Q: A tyrosine on a loop near the end of 5-hydroxyisourate hydrolase offers its ring to a phenylalanine of this 94-residue minibinder. What else meets at the site?

The target: MSAARSPITTHVLDVAEGRPAAGVAVRLERAMGGGFAPLASGVTDADGRCSTLLAPDHALEAGVYRISFDVGAYQTGFYPSVSIDFRVEATDEHYHVPLLLSPYGYSTYRGS

The starting binder: NRFFDRLTRRFEFLAELFEEAADETDDEEQRALLRELRAMARQMAELAREGARNGGKIPESLVRLVKRFRKLYRAYFPEFAAAFDEIFDEILAQ

The two are predicted to dock like this:
């Protein structure tokens, strides 16, 4: 039974305030032809998630992807934006790339 | 008290984060460490609530537990340090 979700997901979490980060603009791109091509975009909801990324039945291709966050519009801090490049190798897996955000530091990792 | 309310919210949030991480890992040792961090975060939240009730002073026990918590996540989950370290600065400056 498939989960009705994008094969690439994110979750933006405001560590300093202890809550999901709502209203953060998110862009997803794929490496193509020596650069990155736009693939999807959206804005995080009240739970810090973006429901407008890829369709659940999107056929994922192997390659390098870039997910970017307009954190400067969200908070006063060190970063105007954050971009994370990650590899997709197995195309039948789900890729969760959360952003744990503080004003002067951030963390990311591959979640589930 | 807005300071202690924010601390409580942070610590409860960290407990939820570690619960989710523990549910997602296949490594039993890593899961146990994440659950220990979750339990410590819950204890820190309760100590923050006690600080709010006791005239707004940061309990020494909260300072000690934050030090242990930070040592543990830095040792075993260093990928979290960049986001986490600064949120304890006010407590550790005591």

A: That pair is target Y109 and binder F80. Binder helix 1 lies over target L13 and V15 through R19, while helix 4 covers target L100 and hydrogen-bonds to S102 and S107. All structures and binding effects here are inferred by computation, not observed.

Q: Which is predicted to bind more strongly, R10->I or the starting design?

A: The variant appears stronger and becomes the best design so far. In helix 1, isoleucine gives up arginine's hydrogen bond to the target A16 backbone but rests against both A16 and G18, while binder R6 takes over the bond. A compact nonpolar group probably suits these small residues.

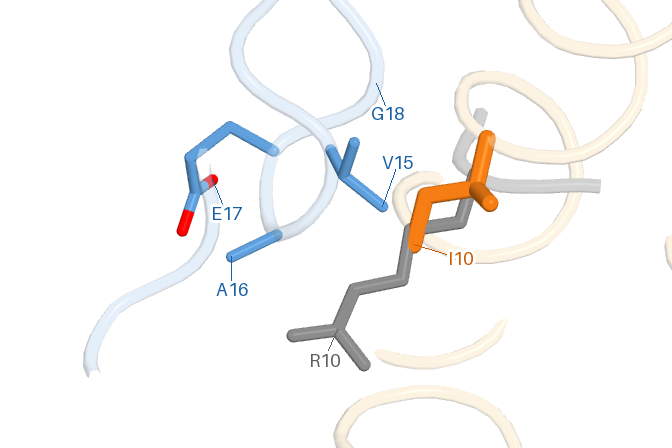
R10->I beside target V15 through G18, with the old side chain gray, the new one orange and the target blue. Dashes in these pictures mark polar contacts in a single prediction; the text follows the consensus of the predictions, so the two can differ.

Q: How does E24->D fare against the best design so far?

A: About equally in the predictions, so E24 stays. The shorter acid still touches target S112 but loses the hydrogen bond to its backbone, suggesting that bond contributes little.

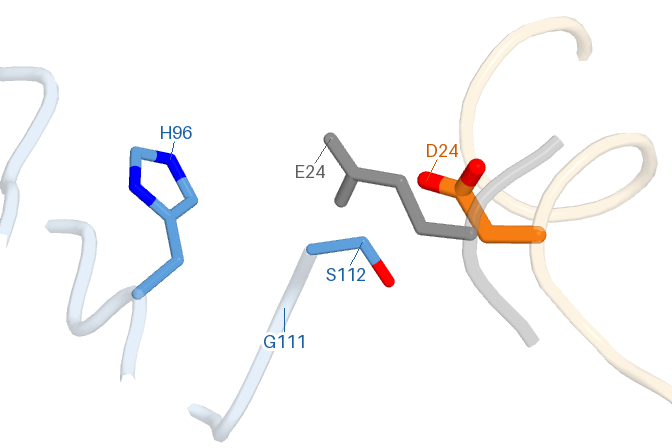
E24->D near target H96, G111 and S112.

Q: Should I prioritize R9->Y/E20->K/E79->Q/A81->Y?

A: No, predicted binding falls sharply. The candidate removes the salt bridges from binder R9 to target E17 and from binder E20 to target R49. It cannot be placed reliably on the target, so its new contacts are unknown and no single substitution takes the blame.

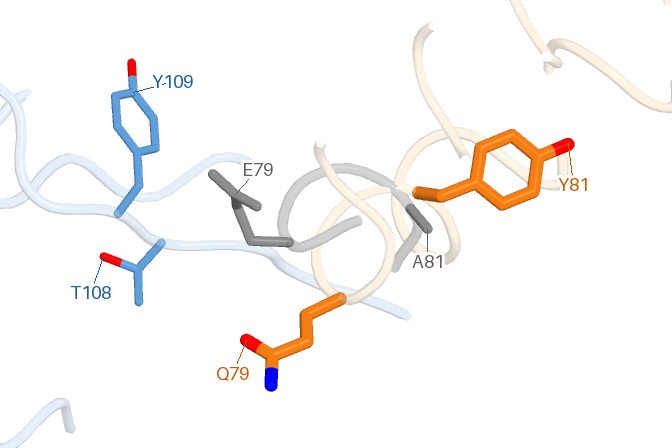
E79->Q/A81->Y overlaid on the earlier pose, near target T108 and Y109.

Q: Does R9->L/L17->S/E79->R/F84->E strengthen, weaken or preserve binding?

A: It weakens it greatly, by this estimate, and the binder shifts. Binder L9 loses the bridge to target E17, and R79 lacks the old backbone bond to target S107. Binder L17 and F84 both cover target L100 beforehand; now S17 meets target P98, and E84 hydrogen-bonds to target S107 and Y109. Polar groups plausibly serve that greasy patch poorly.

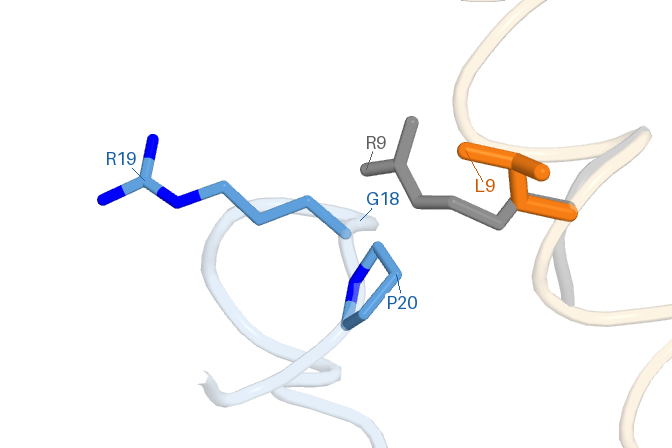
R9->L near target G18, R19 and P20, with the old binder overlaid on the new pose.

Q: Is the binder improved by F13->L/I87->V?

A: It appears so in the predictions, and both are carried forward. Binder L13 keeps target L13 and G18 and trades V15 for R19. From helix 4, binder V87 touches target V15 as well as A16. The smaller hydrophobic side chains may fit better together, though their contributions cannot be separated.

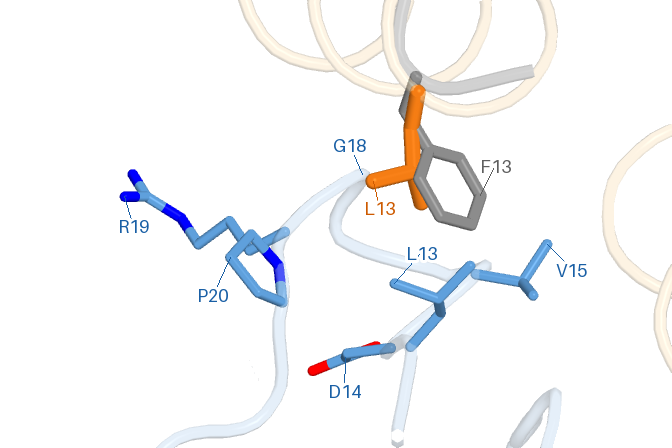
F13->L among target L13, V15, G18 and R19.

Q: How does A82->P rank against the best design so far?

A: Their predicted binding looks equivalent, so alanine stays. Either residue only grazes target G105, Y106 and S107 from helix 4.

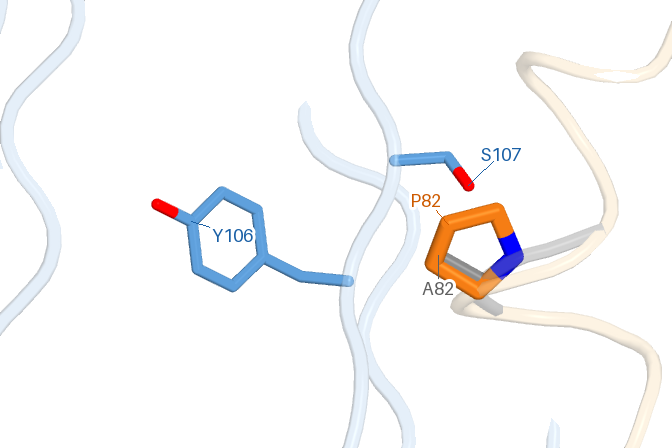
A82->P beside target Y106 and S107.

Q: How does L17->F fare?

A: About equally, as modelled, and it is not adopted here. The ring keeps target L100 and Y109 and also reaches target L13, but the extra contact brings no clear gain.

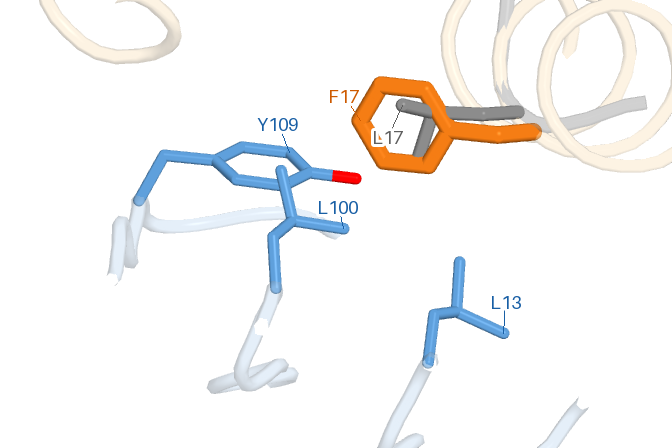
L17->F among target L13, L100 and Y109.

Q: Does E20->D/E24->V deserve priority?

A: Not particularly; expected binding is unchanged. Binder D20 exchanges the salt bridge with target R49 for hydrogen bonds to Y109 and S112. Binder V24 still lies against target G111 and S112 but loses the bond to the S112 backbone. Gains and losses may cancel.

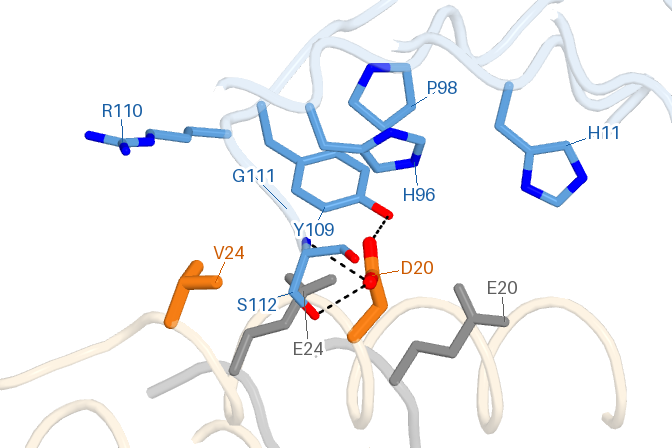
E20->D/E24->V near target H11, Y109, G111 and S112.

Q: What is your best estimate for R6->T/E20->D/E79->A/F84->L?

A: Much weaker predicted binding, with no dependable bound arrangement. Beforehand, binder R6 bonds to the target A16 backbone, E20 pairs with target R49, the E79 backbone bonds to target S107, and F84 touches target V15. This candidate cannot show which change matters.

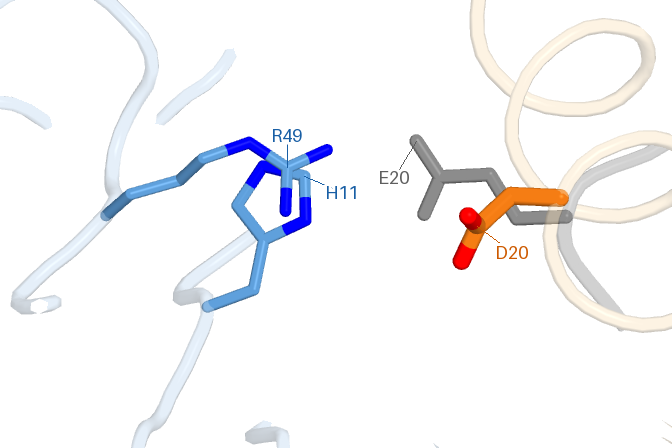
E20->D overlaid on the earlier pose, near target H11 and R49.

Q: Does R6->Q alone improve the binder?

A: It appears not; computed binding worsens greatly, and the binder's placement becomes uncertain. Arginine hydrogen-bonds to the backbone of target A16. Glutamine can donate hydrogen bonds too, but it is shorter and uncharged, so reach or charge probably matters here.

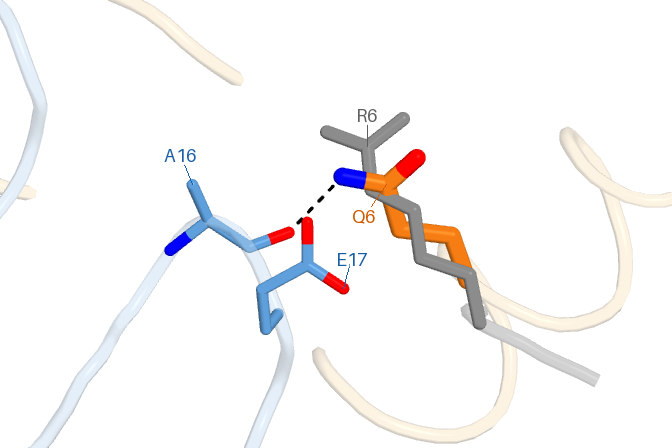
R6->Q beside target A16 and E17.

Q: Which binds more strongly, L17->F/A21->V/E79->V/A82->P or the best design so far?

A: The candidate is predicted to be stronger, and all its substitutions are kept. Binder F17 spans target L13, P98 and L100, leaving Y109. Binder V21 and V79 both gain contact with that tyrosine, and V79 retains the backbone bond to target S107. Binder P82 stays peripheral. Elsewhere, binder E16 gains a salt bridge to target R49, and E20 a hydrogen bond to target H11.

Since L17->F and A82->P are each neutral alone, valines flanking the tyrosine ring are a plausible explanation, but the gain may require the combination.

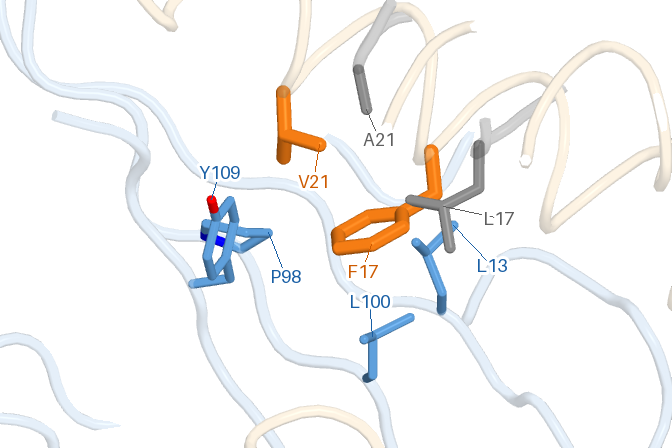
L17->F/A21->V among target L13, P98, L100 and Y109.

Q: How does L34->F/A83->Q compare with that design?

A: It fares far worse in the predictions. Binder position 34, in helix 2, touches target Y109 either way. Binder A83 nestles against target L100, Y106 and S107, its backbone bonding to S102 and S107. Glutamine bonds to target L100 and S107 but loses those bonds from its own backbone, and binder R9 loses its salt bridge. Crowding at position 83 is a likely cause, though it is not isolated.

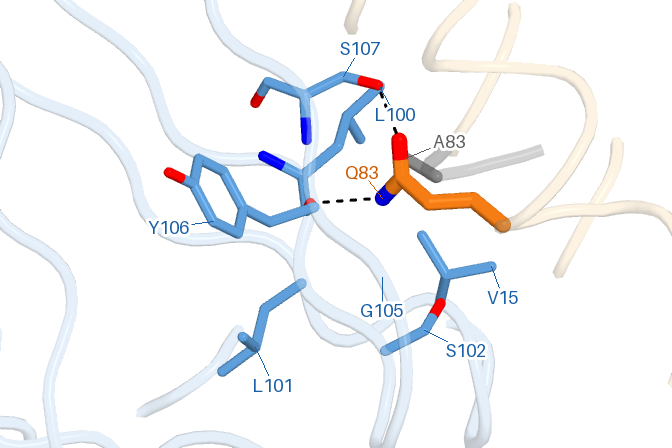
A83->Q among target L100, S102, Y106 and S107.

Q: Should E20->R/E24->D be high among the binders to make?

A: There is no particular reason; predicted binding holds level. Binder R20 loses the bond to target H11 and puts a like charge beside R49. Position 24 leaves target R5 and H94 for S112. Tolerance of even a charge reversal suggests these polar contacts are secondary.

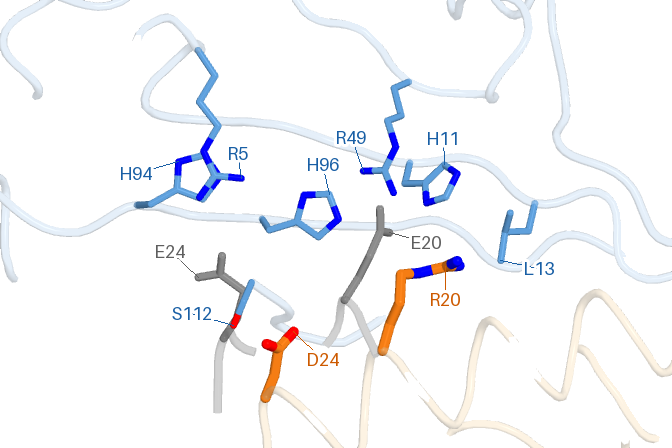
E20->R/E24->D near target R5, H11, R49, H94 and S112.

Q: Would you expect R6->Y/E24->D/T25->D/D27->S to strengthen, weaken or preserve binding?

A: To weaken it severely; no trustworthy complex emerges. The substitutions affect binder R6's bond to target A16, E24's links to target R5 and H94, and the loop residues meeting target G111 and S112. Given R6->Q, losing the arginine could be enough, although the others may contribute.

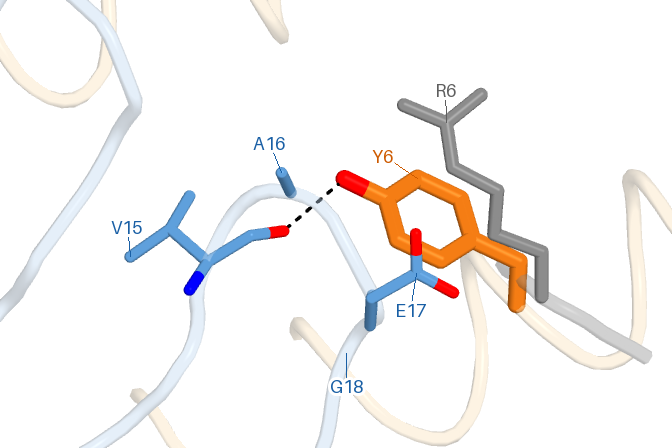
R6->Y near target V15 through G18.

Q: Is R9->Y/F77->I an improvement?

A: Apparently not; modelled binding is far worse, and the new contacts cannot be read reliably. Binder R9 holds target E17 by both a salt bridge and a bond to its backbone, while F77, in a loop, touches target Y109. Tyrosine cannot supply the charge, but either substitution could be responsible.

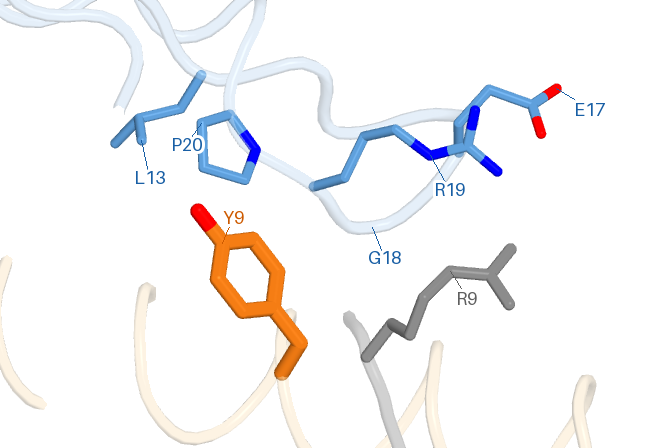
R9->Y near target E17, G18 and R19.

Q: Where does E16->A rank beside the best design so far?

A: They look equivalent in predicted strength, so E16 stays. Alanine gives up the salt bridge to target R49 and makes no lasting contact. Such bridges often add little when water competes for the charges, which may apply here.

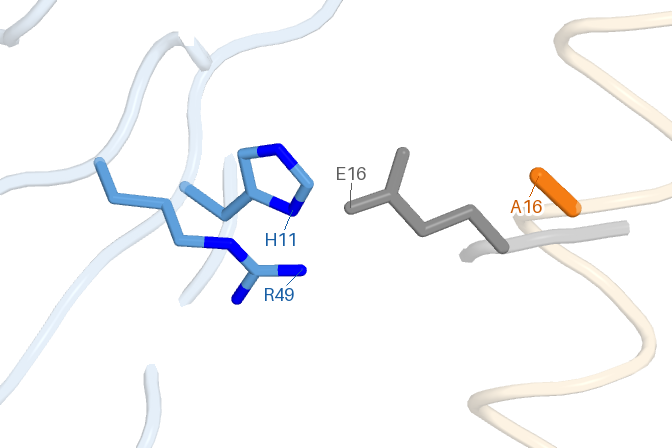
E16->A near target H11 and R49.

Q: Briefly, how does L34->D fare?

A: About equally, by prediction, and leucine is retained. Aspartate loses touch with target Y109, while binder F17 regains it. This contact from helix 2 seems dispensable.

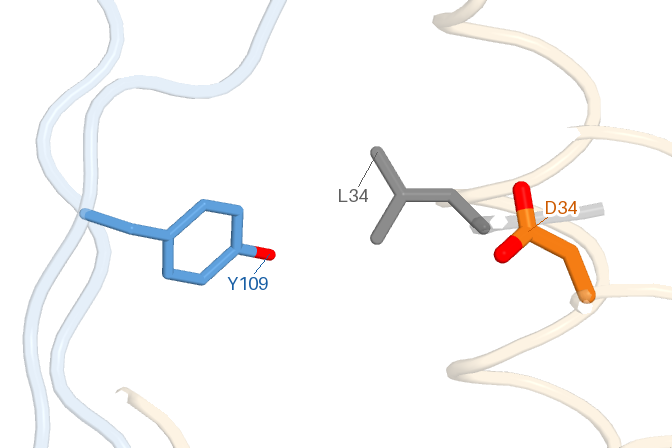
L34->D beside target Y109.

Q: Should I prioritize R9->W/E16->D/E20->S/A83->Y?

A: No, expected binding drops steeply, and the binder finds no convincing position. Binder R9's pairing with target E17 is removed, and a large ring replaces the snug A83. Those seem likelier causes than altering the acids facing target R49, which tolerate other substitutions.

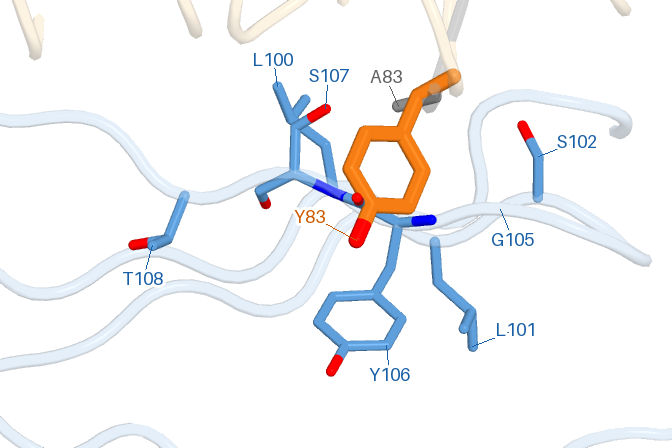
A83->Y overlaid on the earlier pose, among target L100, S102, Y106 and S107.

Q: Which design comes out best overall?

A: The one carrying R10->I/F13->L/L17->F/A21->V/E79->V/A82->P/I87->V. It is predicted to bind far better than the start, with a confidently modelled interface.

Its sequence: NRFFDRLTRIFELLAEFFEEVADETDDEEQRALLRELRAMARQMAELAREGARNGGKIPESLVRLVKRFRKLYRAYFPVFAPAFDEVFDEILAQ

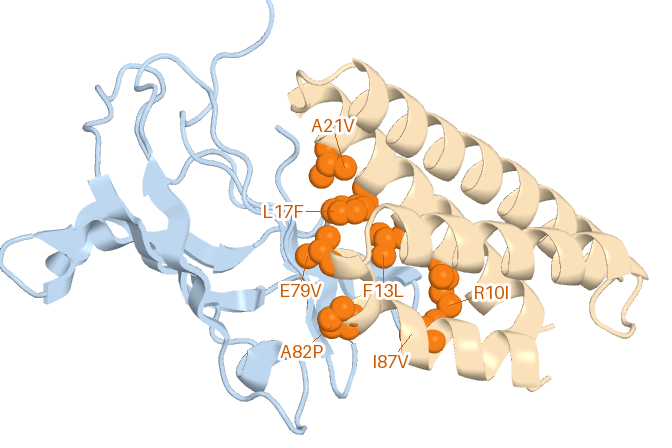
The final complex, with the target pale blue, the binder pale orange and the side chains that differ from the start as orange spheres.

Q: What does this target want from a binder?

A: The predictions favor arginines at binder positions 6 and 9, holding target A16 and E17. The evidence is direct for R6, whereas R9 is only replaced alongside other residues. Nearby, they favor moderately sized hydrophobic side chains: isoleucine at 10, and leucine at 13 together with valine at 87.

They also favor nonpolar cover over target L100 and Y109, supplied by binder F17, V21, V79, F80 and F84, and a small residue at 83, where helix 4 bonds through its backbone to target S102 and S107. Binder positions 16, 20, 24 and 34 appear more forgiving. The changes to avoid are replacing either arginine and, judging from combined substitutions, adding bulk at 83 or putting polar groups at 17 and 84.